Mutating a nanobody against a WYL domain-containing protein

The target was a WYL domain-containing protein from Prevotellaceae.

Target sequence: MRIFAFELIILLLWKNQRNSFVNLLLARNVDYNYLRLYSLDRIEGVNLTDAHFVLPKDFCAKEYFAEYFGIVLDESVPLQRIVLRADKCHQHYMRTLPLHHSQKEIYACDDYADFELALRPTYDFYMKLMSFGNMIKVLEPKSLQEKIYKWLEKTIEVYK

Starting nanobody, numbered sequentially like the target: QVQLQESGGGLVQAGGSLRLSCAASGTIRNISFTGWYRQAPGKERELVAGILGSGKPVYADSVKGRFTISRDNAKNTVYLQMNSLKPEDTAVYYCAVTERVGDGDRSYRTYWGQGTQVTVSS

Predicted starting complex, target first:
């Protein structure tokens, strides 16, 4: 069993894909000075210490998560401009359920619509894009196209 | 045909300011995105600030409150005002402009500048 000292920043209620709620805690590990997201379900014991801390004066939870698709946080993944093309049928789904608050429709015709986003394309975003199959194509950036292509090549190899 | 030219980079001490400019050599009719990217050695090129298709600016968290993007449509020029510079801001800065050029598979064309070095010394 590991025991760590944490500075508790914010408690979140997050709704997963199955409409189930998860209680999450954003906290700083005192020893490593990194912010991380912890599931309350995995905490076995809690003790209050006499130690006090001051919340970072510049911290804003809305802004902290604004660059991410969901709760997978990875500071090594840079912010990118992303353009997605949804096919004839899927464009309506994209309008009804935007992927991210930054999503903007930048072009539309009968056959497709293009959507622009600005976010850090972490693993959960990749998985979401892959869930659309061929109904969504990444037009920008090229680096994201290349990562998706490599993922698909490896996926094909699993089924050979 | 259209070329982008960055200017305003250089060496500055931490806490200082720089203003980057990016001028286009021709007319770009259907601008869908304008932005500044940066790339430090060994890292991927990252979006620093952009003007999205909606006209709203977006900023990387690392530069919010310190950097301001703006565009002068009459001069066909985009600017990045960089204040309170830190050594971590050291990188080559590139401007990019995306134009919608038609229908079909290659509907967008992105123009990139050559880049301008920004070096922030402690």
């Amino acid at each position: 069993m590991r025991i760590f000292a944490f500075e508790l920043i914010i408690l979140l209620l997050w709704k997963n894909q199955r409409n189930s709620f998860v209680n999450l805690l954003l906290a700083r590990n005192v020893d490593y000075n990194y912010l991380r997201l912890y599931s309350l379900d995995r905490i076995e014991g809690v003790n209050l210490t006499d130690a006090h801390f001051v919340l970072p004066k510049d911290f804003c939870a809305k802004e902290y998560f604004a660059e991410y698709f969901g709760i997978v946080l990875d500071e090594s993944v840079p912010l990118q401009r992303i353009v997605l093309r949804a096919d004839k049928c899927h464009q309506h789904y994209m309008r009804t359920l935007p992927l991210h608050h930054s999503q903007k429709e930048i072009y539309a015709c009968d056959d497709y619509a293009d959507f622009e986003l600005a976010l850090r394309p972490t693993y959960d975003f990749y998985m979401k894009l892959m869930s659309f199959g061929n109904m969504i194509k990444v037009l920008e950036p090229k680096s994201l196209q290349e990562k998706i292509y490599k993922w698909l090549e490896k996926t094909i190899e699993v089924y050979k | 045909q259209v070329q982008l030219q960055e200017s305003g980079g250089g060496l500055v001490q931490a806490g200082g300011s720089l203003r980057l400019s990016c001028a286009a050599s021709g007319t770009i009719r259907n601008i869908s995105f304008t932005g500044w990217y940066r790339q430090a050695p060994g890292k991927e090129r990252e979006l620093v600030a952009g003007i999205l298709g909606s006209g709203k600016p977006v900023y990387a968290d690392s530069v919010k409150g310190r950097f301001t993007i703006s565009r002068d449509n009459a001069k066909n020029t985009v600017y990045l005002q960089m204040n309170s510079l830190k050594p971590e801001d050291t990188a080559v800065y590139y401007c990019a402009v995306t134009e919608r050029v038609g229908d079909g598979d290659r509907s967008y064309r992105t123009y990139w500048g050559q880049g301008t070095q920004v070096t922030v010394s402690s």

All structures and effects on binding were predicted by computer rather than measured.

1. The first candidate, carrying K56E in CDR2, was a better predicted binder than the starting nanobody. Lys56 had made no lasting contact, and Glu56 only grazed the target's Lys104. Replacing a positive charge with a negative one near that lysine may have helped, although no salt bridge formed between them. This candidate became the current lead.

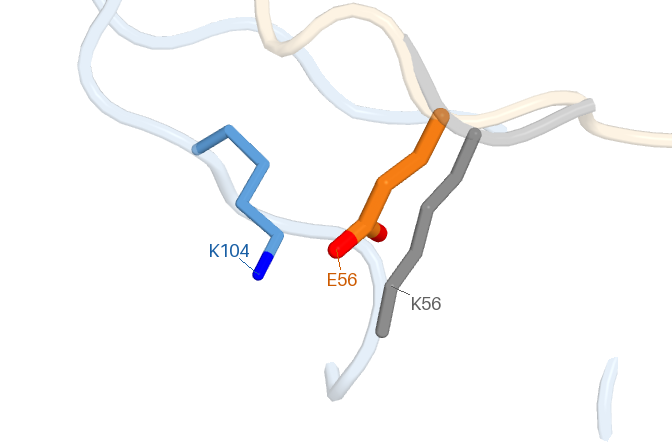
K56E beside target Lys104, with the old side chain in gray, the new one in orange and the target in blue. Throughout, dashed lines are the polar contacts of just the one model drawn; the text follows the consensus of the predictions, so the two can differ.

2. G104Y, in CDR3, was predicted to be severely damaging. The backbone of Gly104 had hydrogen-bonded to the target's Arg85, whereas the tyrosine candidate could not be placed reliably on the target. The loop may have needed glycine's flexibility or small size here, and the mutation was dropped.

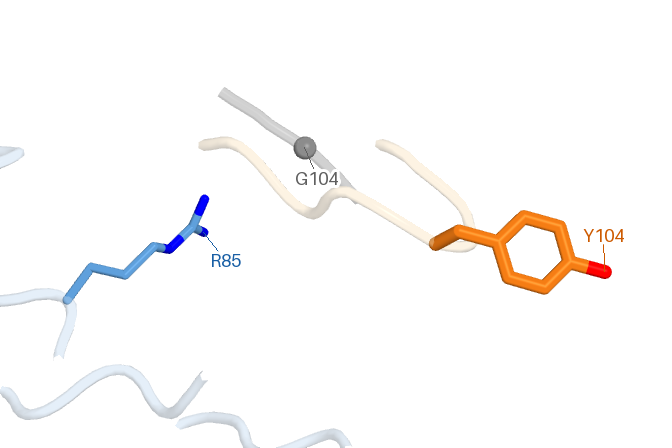
G104Y, overlaid on the earlier pose, with target Arg85.

3. Together, the CDR3 mutations G102P, R106D and S107G were predicted to stabilize the complex. Arg106 had lacked a stable partner, but Asp106 formed salt bridges with the target's Arg85 and Lys137, hydrogen-bonded to Arg85 through its backbone and lay against Leu139. Gly107 gave up the serine's hydrogen bond to Arg85, and position 102 made no lasting contact before or after. An acid facing basic residues was a plausible source of the gain, though no mutation was tested alone. All three entered the current lead.

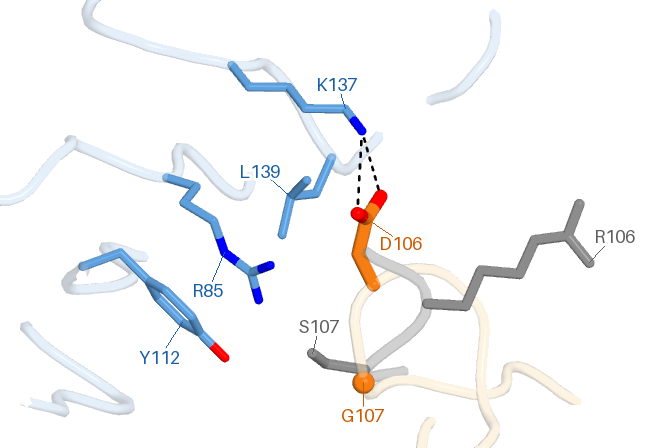
R106D and S107G with target Arg85, Tyr112, Lys137 and Leu139.

4. With R100Y in CDR3, the nanobody was expected to be a much weaker binder. Arg100 had rested against the target's Tyr107, hydrogen-bonded to Tyr112 and formed a salt bridge with Asp114. Tyrosine kept the contacts with both target tyrosines but lost the salt bridge. That charge pair apparently outweighed any repulsion between Arg100 and the target's nearby Arg85, and the arginine was retained.

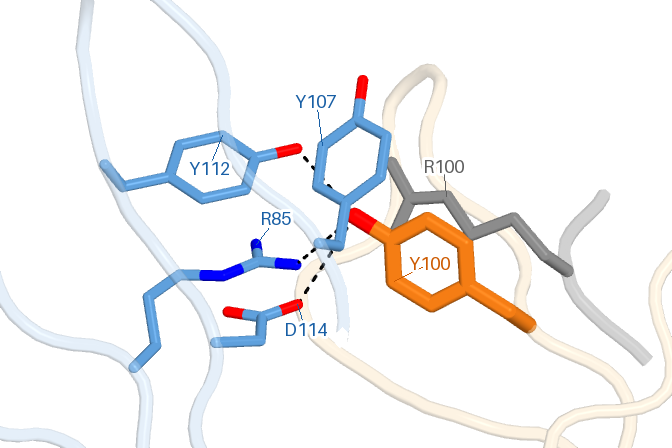
R100Y with target Arg85, Tyr107, Tyr112 and Asp114.

5. Enlarging a CDR1 ring through F33W was predicted to destabilize the complex greatly. Phe33 had leaned on the target's Arg81, and tryptophan kept that contact while also reaching Glu116. Elsewhere, the nanobody's Glu44 lost a hydrogen bond to the target's Ser143. These changes did not readily explain so large a penalty, though the bigger ring may have fitted awkwardly. Phe33 stayed.

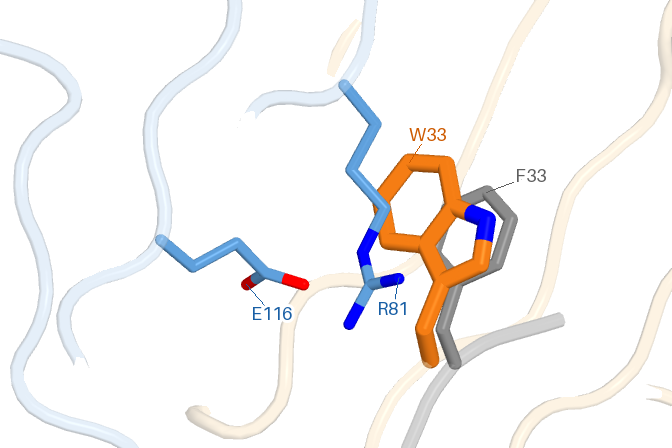
F33W with target Arg81 and Glu116.

6. The candidate with Y108E in CDR3 was a poorer predicted binder. Tyr108 had hydrogen-bonded to the target's Asp114 and nestled against that residue and Leu139. Glutamate exchanged these contacts for a salt bridge with Arg81, while coming close to the similarly charged Glu140 of the target. The nanobody also lost hydrogen bonds from Arg100 and Asp106. New salt bridges, here and elsewhere, seemingly could not replace the ring's fit, and the current lead stood.

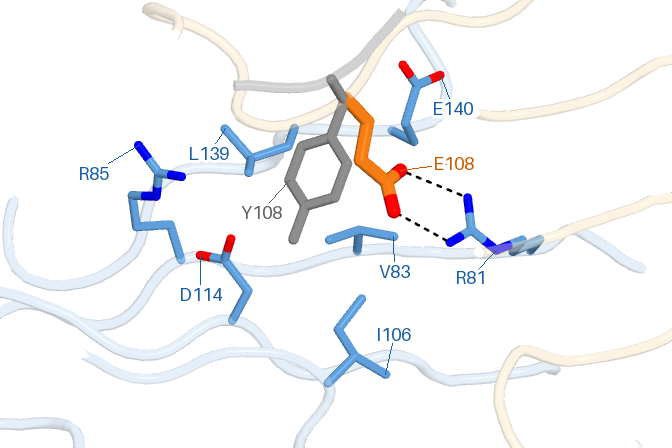
Y108E amid target residues including Arg81, Asp114, Leu139 and Glu140.

7. Combining L52K, G53A and S54Y in CDR2 was predicted to be highly damaging. Leu52 had sat against the target's Glu116, the Gly53 backbone had hydrogen-bonded to the same residue, and Ser54 had brushed Lys104 and Glu116. No dependable binding pose emerged for the triple mutant. This candidate alone could not show which mutation was responsible, and the set was discarded.

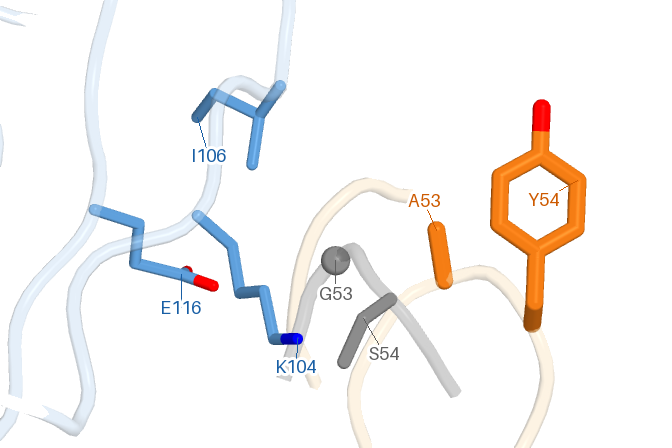
S54Y and G53A, overlaid on the earlier pose, with target Lys104, Ile106 and Glu116.

8. On its own, S54Y was predicted to be tolerated, with essentially no change in binding. Tyrosine lost the serine's faint contacts and found no partner. The nanobody's Phe33 and Leu52 touched more of the target, while Asp106 lost its salt bridge to the target's Arg85. The previous candidate's penalty therefore probably arose from L52K, G53A or the combination. With no gain to offer, S54Y was not kept.

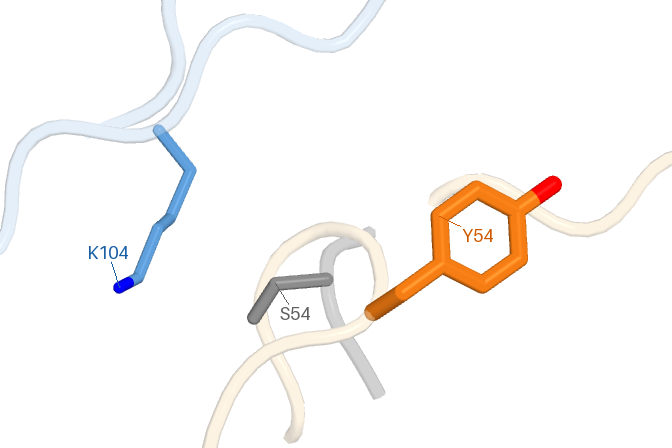
S54Y with target Lys104.

9. S54K, at the same CDR2 position, gave what was expected to be a stronger binder. Lys54 had no persistent target contact either, but the nanobody's Ser32 now met the target's Ile106, Phe33 reached Glu116, and Leu52 reached Lys104. Asp106 again lost its salt bridge to the target's Arg85. The benefit may have come indirectly, from how CDR1 and CDR2 settled, although the contacts did not clearly explain why lysine outdid tyrosine. This candidate became the current lead.

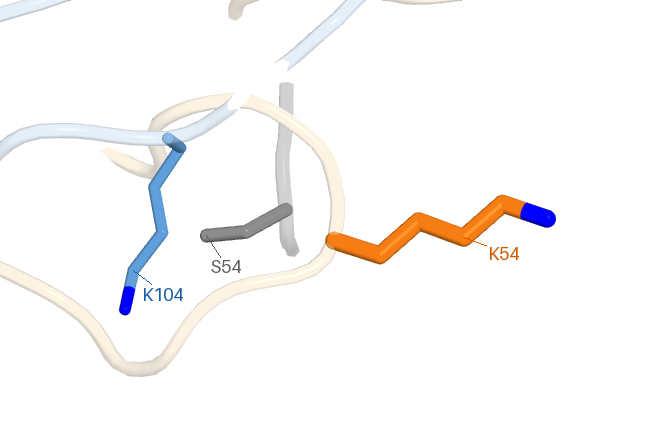
S54K with target Lys104.

10. R100W in CDR3 was predicted to destabilize the complex severely. Tryptophan still lay against the target's Tyr107, but lost both the hydrogen bond to Tyr112 and the salt bridge with Asp114. As with tyrosine at this position, an aromatic surface appeared to be no substitute for arginine's positive charge. The current lead was unchanged.

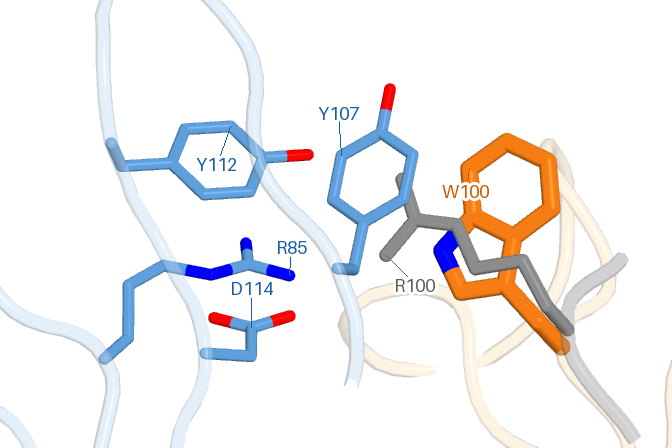
R100W with target Arg85, Tyr107, Tyr112 and Asp114.

11. Another CDR3 mutation, Y108R, produced a far poorer predicted binder. In the current lead, Tyr108 covered the target's Ile106, Asp114 and Leu139 and hydrogen-bonded to Asp114. Arginine might in principle have paired with that acid, yet the modelled complex had no trustworthy arrangement. Since glutamate had also fared poorly, this partly hydrophobic site seemed to prefer a neutral ring to either charge. Tyr108 was kept.

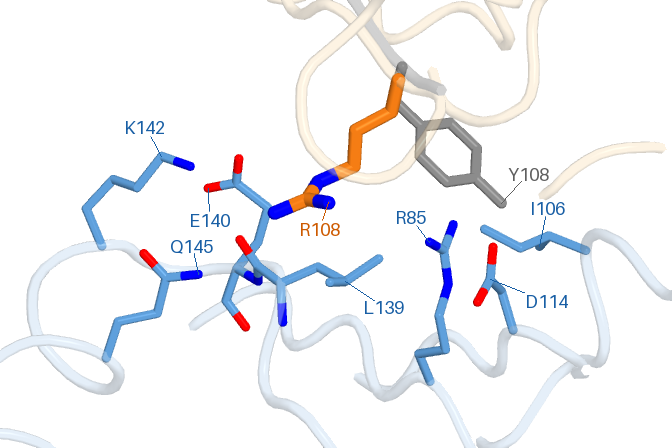
Y108R, overlaid on the earlier pose, amid target residues including Ile106, Asp114 and Leu139.

12. S32A in CDR1 was predicted to be tolerated, leaving binding about the same. Ser32 had rested against the target's Ile106, and alanine made only glancing contact with Ile106 and Glu116. The serine hydroxyl thus appeared dispensable when the side chain remained small. The current lead kept its serine.

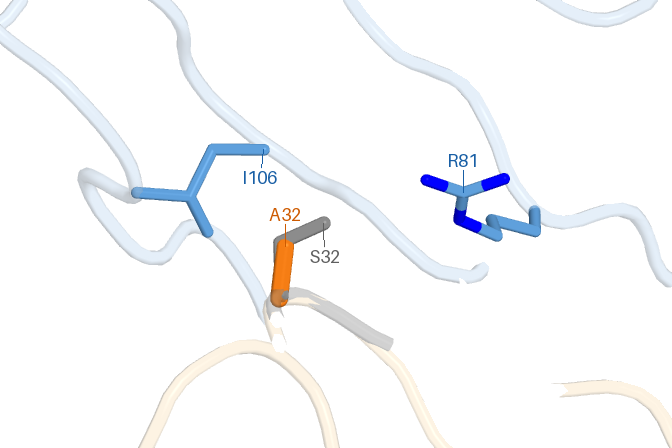
S32A with target Arg81 and Ile106.

13. The CDR3 trio T98S, R100N and D106R was expected to make a much weaker binder. Ser98 preserved the threonine's hydrogen bond to the target's Arg81 but not its close packing. Asn100 merely skimmed the target's Ile106 and Tyr107, losing the arginine's bonds to Tyr112 and Asp114. Arg106 gave up the aspartate's contacts with Arg85, Lys137 and Leu139. Losing charge pairs on both residues probably mattered, although the individual effects could not be separated. None was carried forward.

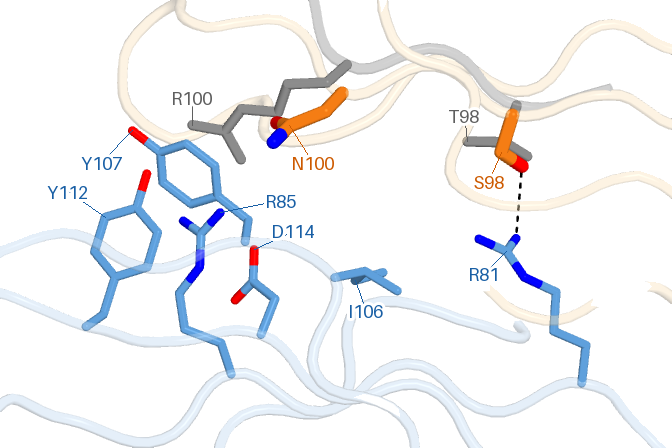
R100N and T98S with target Arg81, Arg85, Ile106, Tyr107, Tyr112 and Asp114.

14. Introducing S32Y in CDR1 was predicted to be very damaging. Where the small serine had fitted against the target's Ile106, tyrosine left the nanobody without a credible pose. Given that alanine had been tolerated, a lack of room was the likeliest explanation. The mutation was set aside.

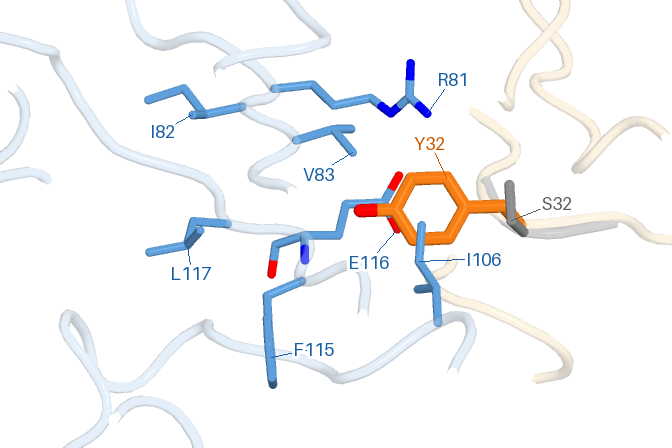
S32Y, overlaid on the earlier pose, amid target residues including Arg81, Ile106 and Glu116.

15. A candidate combining L52T in CDR2 with R100I and D106N in CDR3 was a far poorer predicted binder. Leu52 had spanned the target's Ser102, Lys104, Glu116, Leu117 and Ala118, whereas threonine only brushed Lys104 and Glu116. Ile100 lost all of the arginine's interactions and just grazed the target's Ile106. Asn106 preserved most of the aspartate's contacts, but its salt bridge with the target's Lys137 became a hydrogen bond. The nanobody's Gly53 also lost its backbone bond to Glu116. No single mutation could be blamed, and the current lead remained.

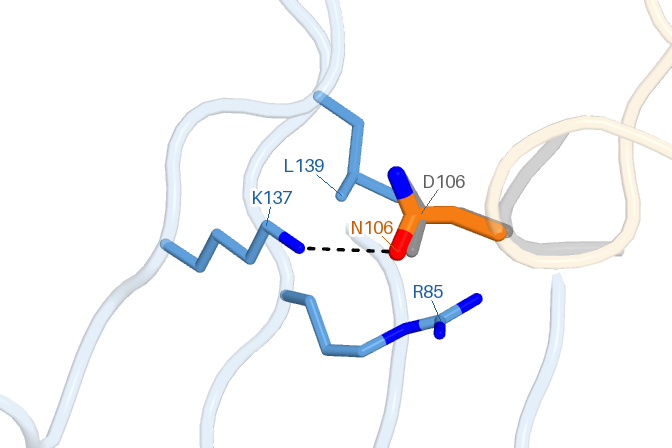
D106N with target Arg85, Lys137 and Leu139.

16. F33H in CDR1 was predicted to destabilize the complex markedly. Phe33 had lain against the target's Arg81 and Glu116, but the histidine candidate could not be positioned with any certainty. With both a larger ring and a smaller, more polar one faring badly, the site seemed to suit phenylalanine's particular size and nonpolar face. Phe33 was retained.

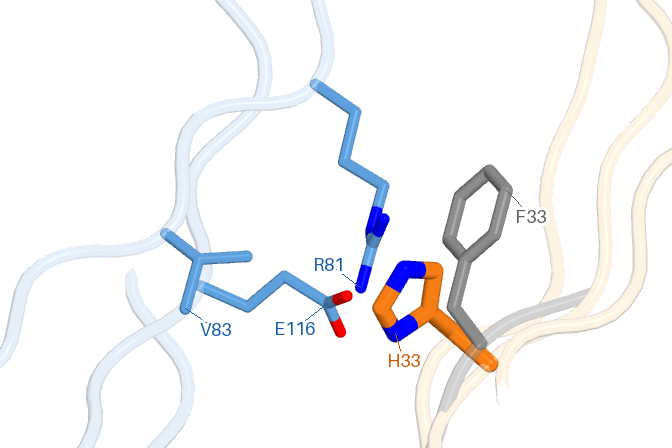
F33H, overlaid on the earlier pose, with target Arg81, Val83 and Glu116.

The best design overall was candidate 9, which carried S54K, K56E, G102P, R106D and S107G. It was a far better predicted binder than the starting nanobody, and its interface was modelled with confidence.

Final sequence: QVQLQESGGGLVQAGGSLRLSCAASGTIRNISFTGWYRQAPGKERELVAGILGKGEPVYADSVKGRFTISRDNAKNTVYLQMNSLKPEDTAVYYCAVTERVPDGDDGYRTYWGQGTQVTVSS

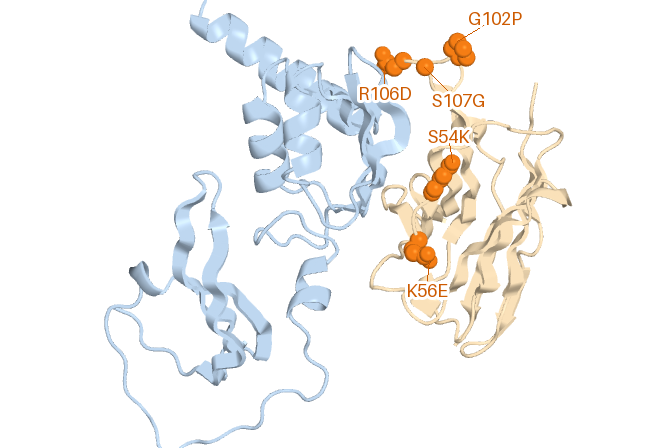
The final complex, with the target in pale blue, the nanobody in pale orange and the mutated side chains as orange spheres.

The predictions favored a binder whose CDR3 matched the charges and hydrophobic patches on the target's strands. Arg100 paired with the target's Asp114, while Tyr108 hydrogen-bonded to that acid and covered Ile106 and Leu139. Acidic Asp105 and Asp106 met the target's Lys142 and Lys137, respectively, although neither was tested alone.

In CDR1, the predictions favored a small residue at 32 and phenylalanine at 33. In CDR2, they favored Lys54 and Glu56 despite little direct contact, and were consistent with keeping Leu52 and Gly53 against the target's Glu116. The framework residues Glu44, Arg45, Leu47 and Asp61 contacted the target's Pro78 to Gln80 stretch and Glu67, but were never varied.

The changes to avoid, according to the predictions, were bulky residues at nanobody positions 32 and 104, a different ring at 33, loss of the arginine at 100, and a charge of either sign at 108.